# Mutating a minibinder against a lupin replication protein A OB-fold protein

The target was the Replication protein A 70 kDa DNA-binding subunit B/D first OB fold domain-containing protein from Lupinus.

Target sequence: MSMSRPFDLLKDLNDSKHLWKIAVRVNEIWYVQLPPKPGHLEMILMDCKGDKIQVSVKKDEFNEWREKLVENKTYVMHNFNVMLNDLQFKACDHAYRMQFTAGTTLKERDFPDIPQFEYDFKKFGEILDGNFQPFLLVDIIGVVDKLIFKQTEATLKKVIFNVKDFVGDVITCTLWDSHAMKFFNYYNNNQPIGEAMIILLTNARVKEGQGSFFIF

Starting minibinder sequence: DDDDEDEKEAKRLQSELESSAKPSEDFVNFLINPKVSKSSKRDLLLTALSQPGKKFVYFIIIKNF

Folding the sequences together gives this model.
Amino acid sequence: MSMSRPFDLLKDLNDSKHLWKIAVRVNEIWYVQLPPKPGHLEMILMDCKGDKIQVSVKKDEFNEWREKLVENKTYVMHNFNVMLNDLQFKACDHAYRMQFTAGTTLKERDFPDIPQFEYDFKKFGEILDGNFQPFLLVDIIGVVDKLIFKQTEATLKKVIFNVKDFVGDVITCTLWDSHAMKFFNYYNNNQPIGEAMIILLTNARVKEGQGSFFIF
Amino acid sequence: DDDDEDEKEAKRLQSELESSAKPSEDFVNFLINPKVSKSSKRDLLLTALSQPGKKFVYFIIIKNF
């Protein structure tokens, strides 16, 4: 039986074809507001091989898809544009990215074999030595050492804290807005004496300052 | 082989989390080791994220978007 089309793999997507059929999990979804430009929806999709691709959805289609696209749900998707990944800051290292069109279709369908997440943690020593791709966002894991600073306006605006690894390297992290609030609430509510607090921080920007690199 | 070793270590770390509810240096080192398979790392993280009572989870994920 050869009448059913197999799903295309994310690693094979490129701009030389038009009719792609993919089975994917929405790994991450977020809204980007860039005044004066219209906002748009961004997401990271993952397939059964654990490969990732970034997708954008224009504002005109945002309300239609916002209710249908749910983080960690799986879908069959058809009829979208594929183009070179020209984003300034890349959430994944795929050479291409996707954009939904007015003709894009998706249907929720069960795919238990697609992983919920894949992390490739960057070592603190590599960050501190500058051994990283400058525009590729990184994932890190380590032990929260101490809260250095918080700034509150109407709501919690930012927090700065150190994270240690187990070879003695320390990196300074900054979180903003809702991320700062999530961290601070957890930090305050889970500070038992003598207990280590582990943080996994994804899609972090590495920035240079004072002759070193830090998570921003 | 190496995948079998990773699975044994992941199960040890999973058991440690379930009994003590406190992640260890070995937990972090396992997750940052590039030689450990992605599936073994995922299994361990799923265990850490699904610990009952949340009271014993000293583990937070921040998606920085």

All structures and binding effects described here were inferred by computation, and none was measured.

## Candidate 1

Mutating the binder's glutamate 25 to glutamine, leucine 45 to lysine and tyrosine 58 to leucine gave a candidate that ranked lower than the starting design, which remained the reference. The mutations removed a negative charge from helix 2, put a positive charge in place of a hydrophobic side chain in helix 3, and took an aromatic ring off the strand. Neither design could be placed reliably on the target, so contacts offered no explanation.

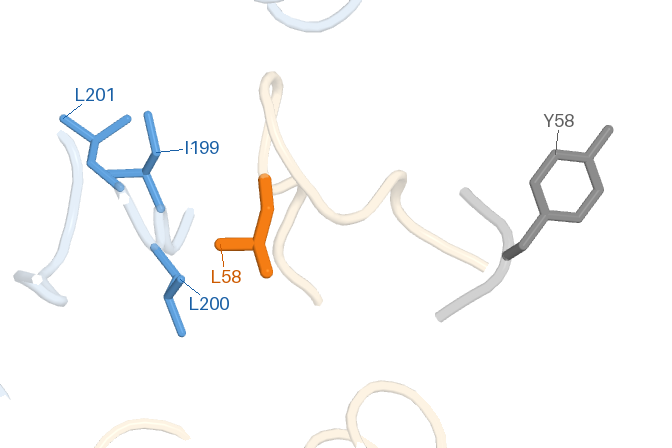
Tyrosine 58 to leucine near target Ile199, Leu200 and Leu201, with the old binder overlaid on the new pose, the old side chain gray, the new one orange and target residues blue. Dashes in these pictures mark polar contacts in a single prediction; the text counts only contacts that most of the models share.

## Candidate 2

Arginine 42 to tyrosine, together with isoleucine 62 to phenylalanine, reduced predicted binding. Helix 3 and the strand each gained an aromatic ring. Such rings can bury a lot of surface when they meet a matching pocket, but no dependable binding mode emerged here.

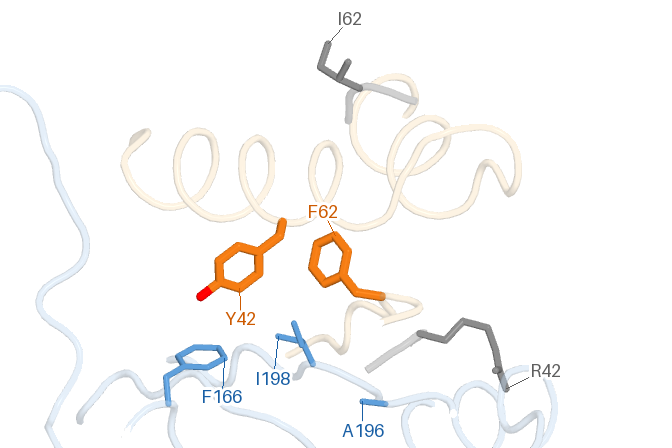
Isoleucine 62 to phenylalanine and arginine 42 to tyrosine in overlay, with target Phe166, Ala196 and Ile198.

## Candidate 3

The combination of arginine 42 to tryptophan, tyrosine 58 to phenylalanine and lysine 63 to arginine was disfavored by the calculation. The two strand mutations were conservative, whereas helix 3 traded a flexible, charged side chain for a bulky ring system. With the docking still uncertain, the loss could not be assigned to any one of them.

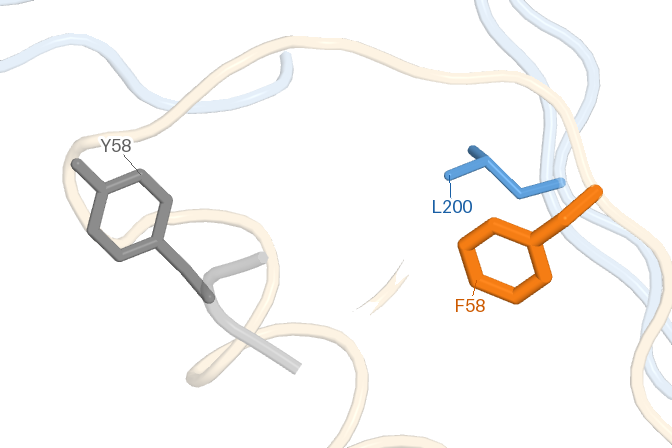
Tyrosine 58 to phenylalanine in overlay, beside target Leu200.

## Candidate 4

Lysine 35 to glutamine, on its own, made a poorer predicted binder. This binder loop position stayed polar but lost its positive charge. There was no trustworthy complex to show whether that charge had a partner on the target.

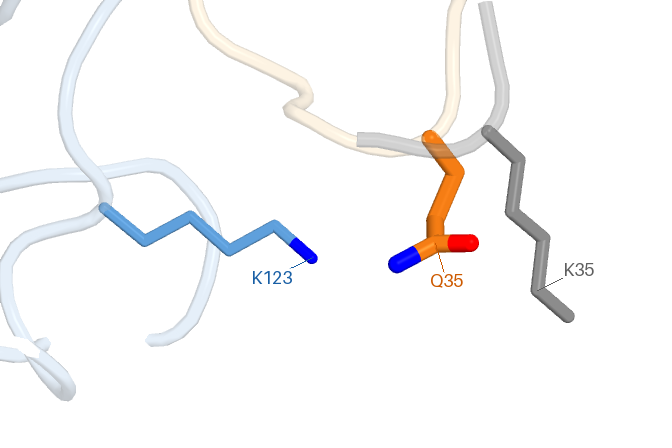
Lysine 35 to glutamine in overlay, with target Lys123.

## Candidate 5

With lysine 63 mutated to tyrosine and phenylalanine 65 to leucine, predicted binding was essentially unchanged. The binder's strand gained a ring while its terminal loop lost one. Its placement stayed unresolved, and the mutations were not kept.

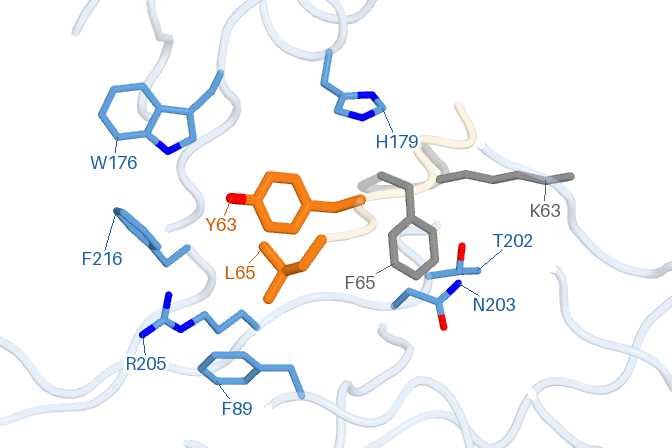
Lysine 63 to tyrosine and phenylalanine 65 to leucine in overlay, among target residues including Trp176, His179, Thr202 and Asn203.

## Candidate 6

Serine 40 to valine was computed to be unfavorable. In helix 3, a small hydroxyl-bearing side chain became a branched, nonpolar one. Neither version docked convincingly, which left the cause unclear.

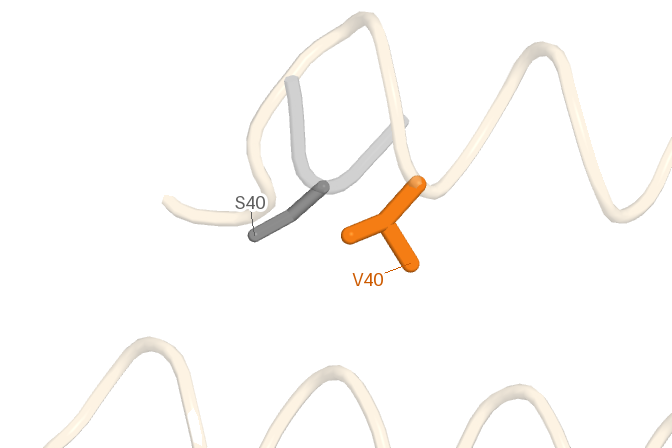
Serine 40 to valine, with no target residue near enough to draw.

## Candidate 7

This candidate carried lysine 38 to arginine, arginine 42 to leucine and phenylalanine 65 to tyrosine, and it ranked lower. Helix 3 lost a positive charge overall, and the terminal ring acquired a hydroxyl. The modelled interface was too uncertain to say which mattered.

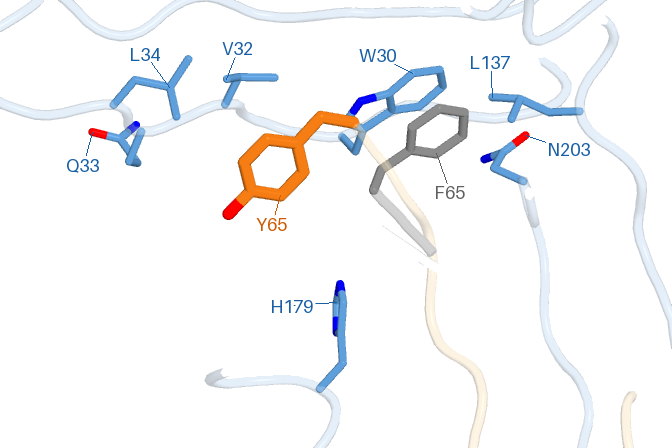
Phenylalanine 65 to tyrosine, with target residues including Trp30, Leu137, His179 and Asn203.

## Candidate 8

Pairing arginine 42 to tyrosine with isoleucine 60 to leucine reduced predicted binding. Isoleucine branches close to the backbone and generally suits a strand better than leucine, so the binder's strand may have suffered. No reliable contacts backed that idea, and the helix 3 mutation could equally have been responsible.

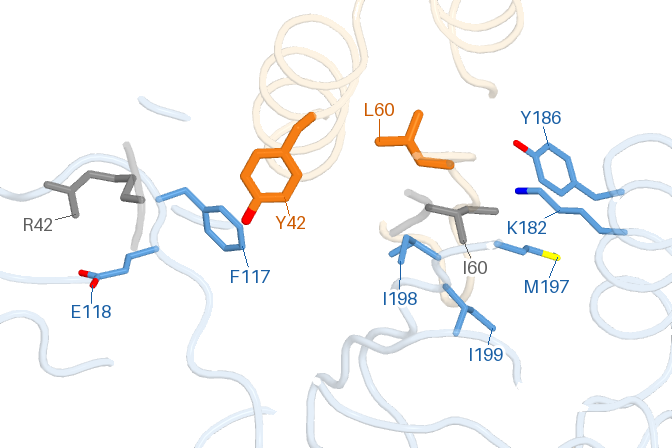
Isoleucine 60 to leucine and arginine 42 to tyrosine, with target residues including Phe117, Glu118, Tyr186 and Ile199.

## Candidate 9

Leucine 31 to arginine and isoleucine 62 to leucine were jointly disfavored by the calculation. The first put a charge at a hydrophobic position in helix 2, and the second reshaped a strand side chain. Burying an unpaired arginine is usually costly, although the unsettled docking could not show whether that happened.

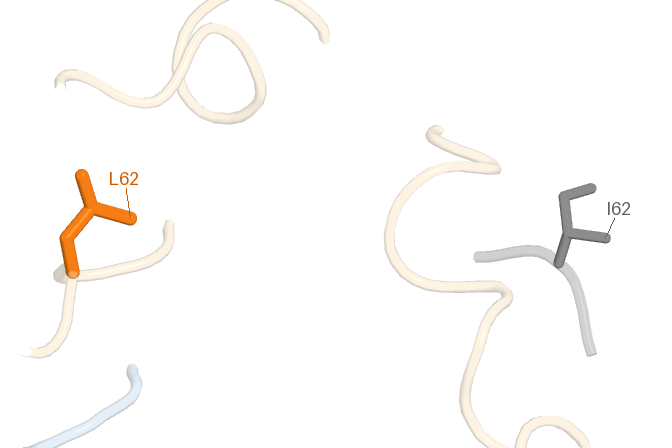
Isoleucine 62 to leucine in overlay, with no target residue within drawing range.

## Candidate 10

Mutating lysine 38 to tyrosine, arginine 42 to proline and phenylalanine 65 to tyrosine produced a poorer predicted binder, leaving the starting design as the reference. Helix 3 lost two positive charges and received a proline, which cannot donate the backbone hydrogen bond a helix needs. Distortion was therefore plausible, but there were no dependable contacts to compare.

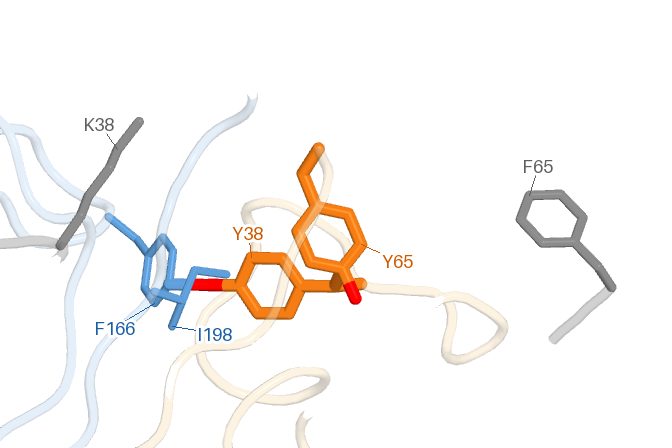
Phenylalanine 65 to tyrosine and lysine 38 to tyrosine in overlay, with target Phe166 and Ile198.

## Candidate 11

Glutamine 51 to glutamate, phenylalanine 56 to lysine and phenylalanine 59 to leucine together improved predicted binding greatly. This candidate became the reference, and it had a well-defined position on the target.

In the binder's strand, Leu59 rested against target Ile198, and its backbone formed a hydrogen bond with target Tyr186. The loop mutations made little direct contact: Glu51 had no lasting partner, and Lys56 only grazed target Glu195.

Leucine may have fitted beside target Ile198 more easily than the larger phenylalanine, letting the strand settle. Since all three mutations arrived together, however, the loop changes could also have helped, for example by altering the binder's preferred shape.

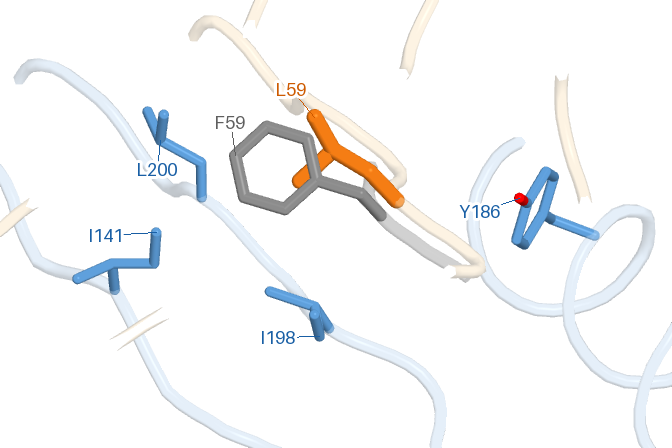
Phenylalanine 59 to leucine, with target Ile141, Tyr186, Ile198 and Leu200.

## Candidate 12

With arginine 42 mutated to lysine and leucine 59 to isoleucine, the design ranked far lower than the new reference. Binder Arg42 had lain against target Phe117, and binder Leu59 against target Ile198. After the mutations, the binder no longer had a reliable placement.

Both swaps were conservative in chemistry but changed shape. Lysine lacks the flat guanidinium group with which arginine can cover a ring, and isoleucine moves the branch closer to the backbone. Either difference might have spoiled the fit.

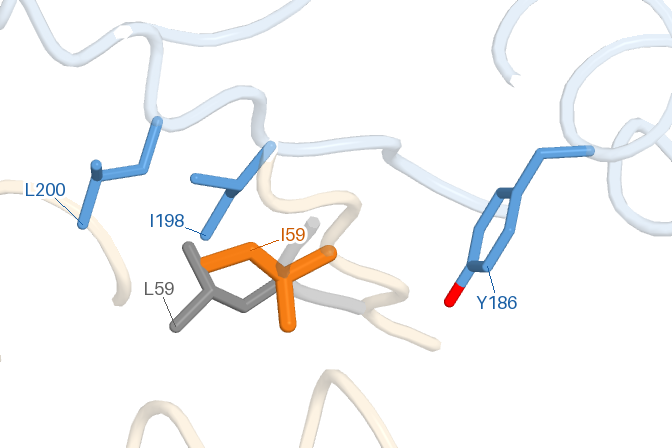
Leucine 59 to isoleucine, with target Tyr186, Ile198 and Leu200.

## Candidate 13

Lysine 38 to proline plus leucine 59 to phenylalanine was strongly disfavored by the calculation. In the reference, Lys38 of helix 3 formed a salt bridge with target Glu118, which proline could not supply. The other mutation restored the starting ring where leucine had met target Ile198, and the defined binding mode disappeared. This was consistent with a preference for leucine at position 59, though the proline prevented a clean test.

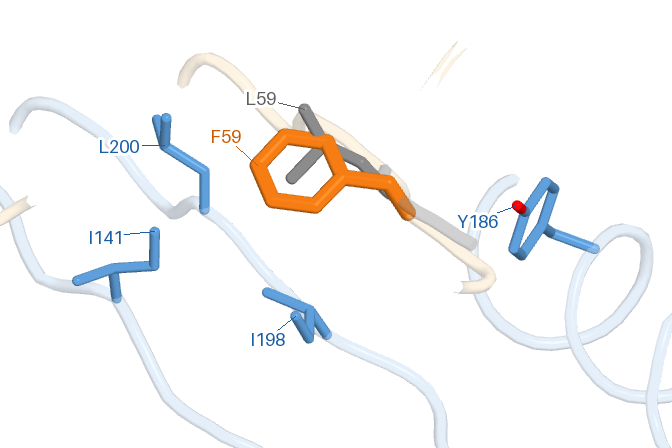
Leucine 59 to phenylalanine, with target Ile141, Tyr186, Ile198 and Leu200.

## Candidate 14

Three loop mutations, proline 52 to alanine, lysine 56 to arginine and phenylalanine 65 to methionine, made a much poorer predicted binder. Position 52 had no persistent target contact in either form, and Arg56 lost the marginal touch that lysine had made with target Glu195.

Binder Phe65 had nestled against target Trp30, Ala91 and Asn203. Methionine kept Trp30 and Asn203, exchanged Ala91 for Leu137, and hydrogen bonded through its backbone to target His179. Elsewhere, binder Ile62 gained contact with target Ile199, while binder Ile60 lost target Met197.

These modest exchanges did not explain so large a drop. Losing the proline's rigidity or the terminal ring's broad surface may have contributed.

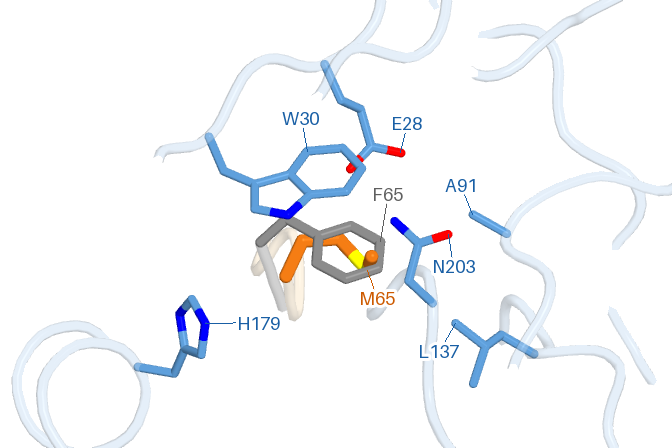
Phenylalanine 65 to methionine, with target residues including Trp30, Ala91, Leu137, His179 and Asn203.

## Candidate 15

Serine 40 to valine combined with tyrosine 58 to asparagine ranked higher, and both mutations entered the reference. Position 40 in helix 3 made no sustained contact before or after.

On the strand, Tyr58 had touched target Tyr186, Asn190, Ile193 and Glu195. The smaller Asn58 retained the packing with Tyr186 and Ile193, kept the main-chain pairing with target Ile198, and added a hydrogen bond to the backbone of target Glu195. A short amide may suit the exposed backbone of this target loop.

Contacts also shifted along helix 2. Binder Ser24, Asn29 and Leu31 picked up target Ala196, Phe166 and Phe121, respectively, while binder Val28 lost Phe166. Valine 40 alone had been unfavorable in candidate 6, which pointed toward the asparagine, but that earlier background was different and the credit remained uncertain.

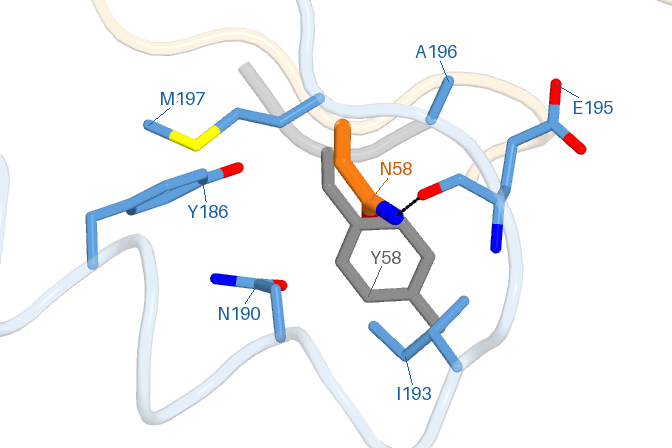
Tyrosine 58 to asparagine, with target residues including Tyr186, Asn190, Ile193 and Glu195.

## Candidate 16

Aspartate 43 to glutamate was computed to be favorable and was carried into the reference. Neither side chain engaged the target steadily from this helix 3 position. The new contacts appeared at the binder's tail, where Asn64 met target Leu201 and the backbone of Phe65 hydrogen bonded to target His179.

Glutamate keeps the negative charge and generally suits a helix better than aspartate. The benefit may thus have been indirect, through a steadier helix 3.

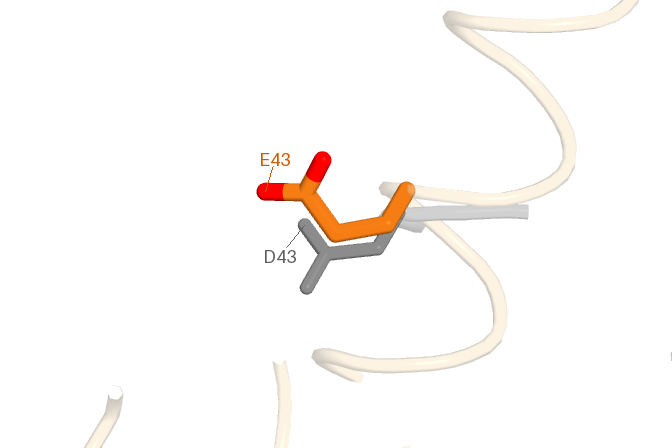
Aspartate 43 to glutamate, with no target residue close enough to show.

## Candidate 17

Changing proline 23 to histidine reduced predicted binding, so the proline stayed. Both residues sat against target Glu195, and the contacts did not account for the difference. Proline is often well accommodated at the beginning of a helix, and its restricted backbone may have helped position helix 2.

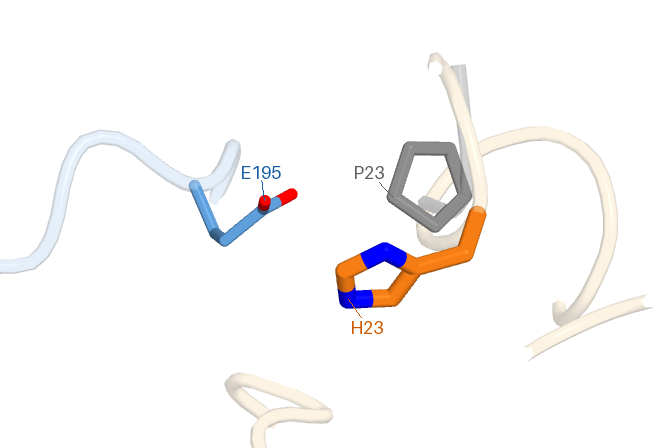
Proline 23 to histidine, beside target Glu195.

## Candidate 18

Lysine 35 to glutamine left predicted binding about the same, and the reference was retained. Neither residue held a contact with the target from this loop, which fitted the neutral result. The same mutation had ranked lower in candidate 4, showing that a computed effect can depend on the surrounding design.

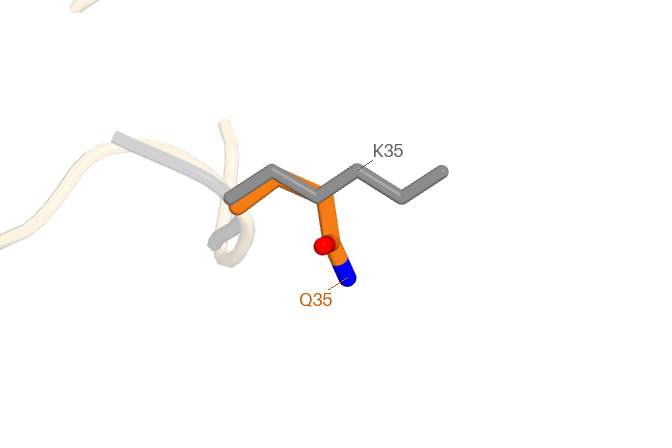
Lysine 35 to glutamine, with no target residue near enough to appear.

## The best design and what the predictions favored

Candidate 16 was the best overall and ranked far higher than the start. It carried serine 40 to valine, aspartate 43 to glutamate, glutamine 51 to glutamate, phenylalanine 56 to lysine, tyrosine 58 to asparagine and phenylalanine 59 to leucine.

Final sequence: DDDDEDEKEAKRLQSELESSAKPSEDFVNFLINPKVSKSVKRELLLTALSEPGKKKVNLIIIKNF

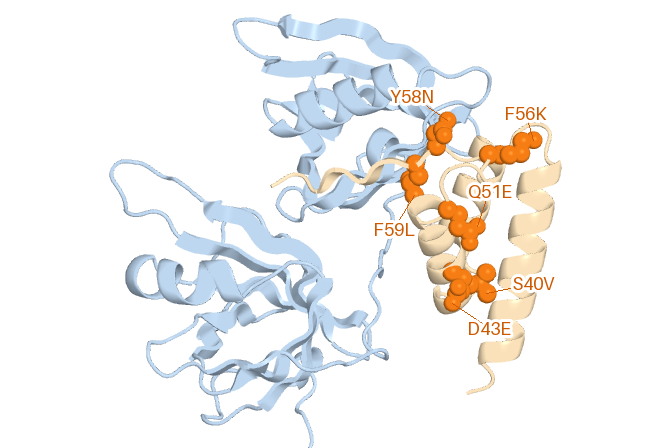
The whole final complex, with the target pale blue, the binder pale orange and side chains that differ from the start as orange spheres.

The confidently predicted interface centered on strand pairing. The backbones of binder Asn58, Ile60, Ile62 and Asn64 hydrogen bonded along target Ile198, Leu200 and Thr202. On one face, binder Leu59 and Ile61 covered target Ile198 and Leu200. On the other, binder Ile60 and Ile62 reached target Ile199 and the helix bearing Lys182, Phe183 and Tyr186. The predictions favored an aliphatic run here, with leucine at 59 and asparagine just before it, although neither mutation was tested alone.

The helices extended the hydrophobic interface. Binder Phe27, Val28, Leu31 and Ile32 covered a patch including target Phe121, Ile141, Phe166 and Ile198, while binder Leu45, Leu46 and Leu49 gathered around target Phe117. Positive side chains matched the target's acids, with binder Lys38 and Arg42 bridging to Glu118 and binder Lys63 to Glu71. At the tail, the binder's aromatic Phe65 lay against target Trp30, Ala91, Leu137 and Asn203.

The calculation disfavored candidates that replaced Arg42 or Leu59, put proline into helix 3, or removed Pro23 or Pro52, though most of that evidence came from combined mutations. Overall, the predictions favored a binder with an aliphatic pairing strand, nonpolar helix faces, basic residues opposite target Glu118 and Glu71, and a helix-friendly glutamate at position 43.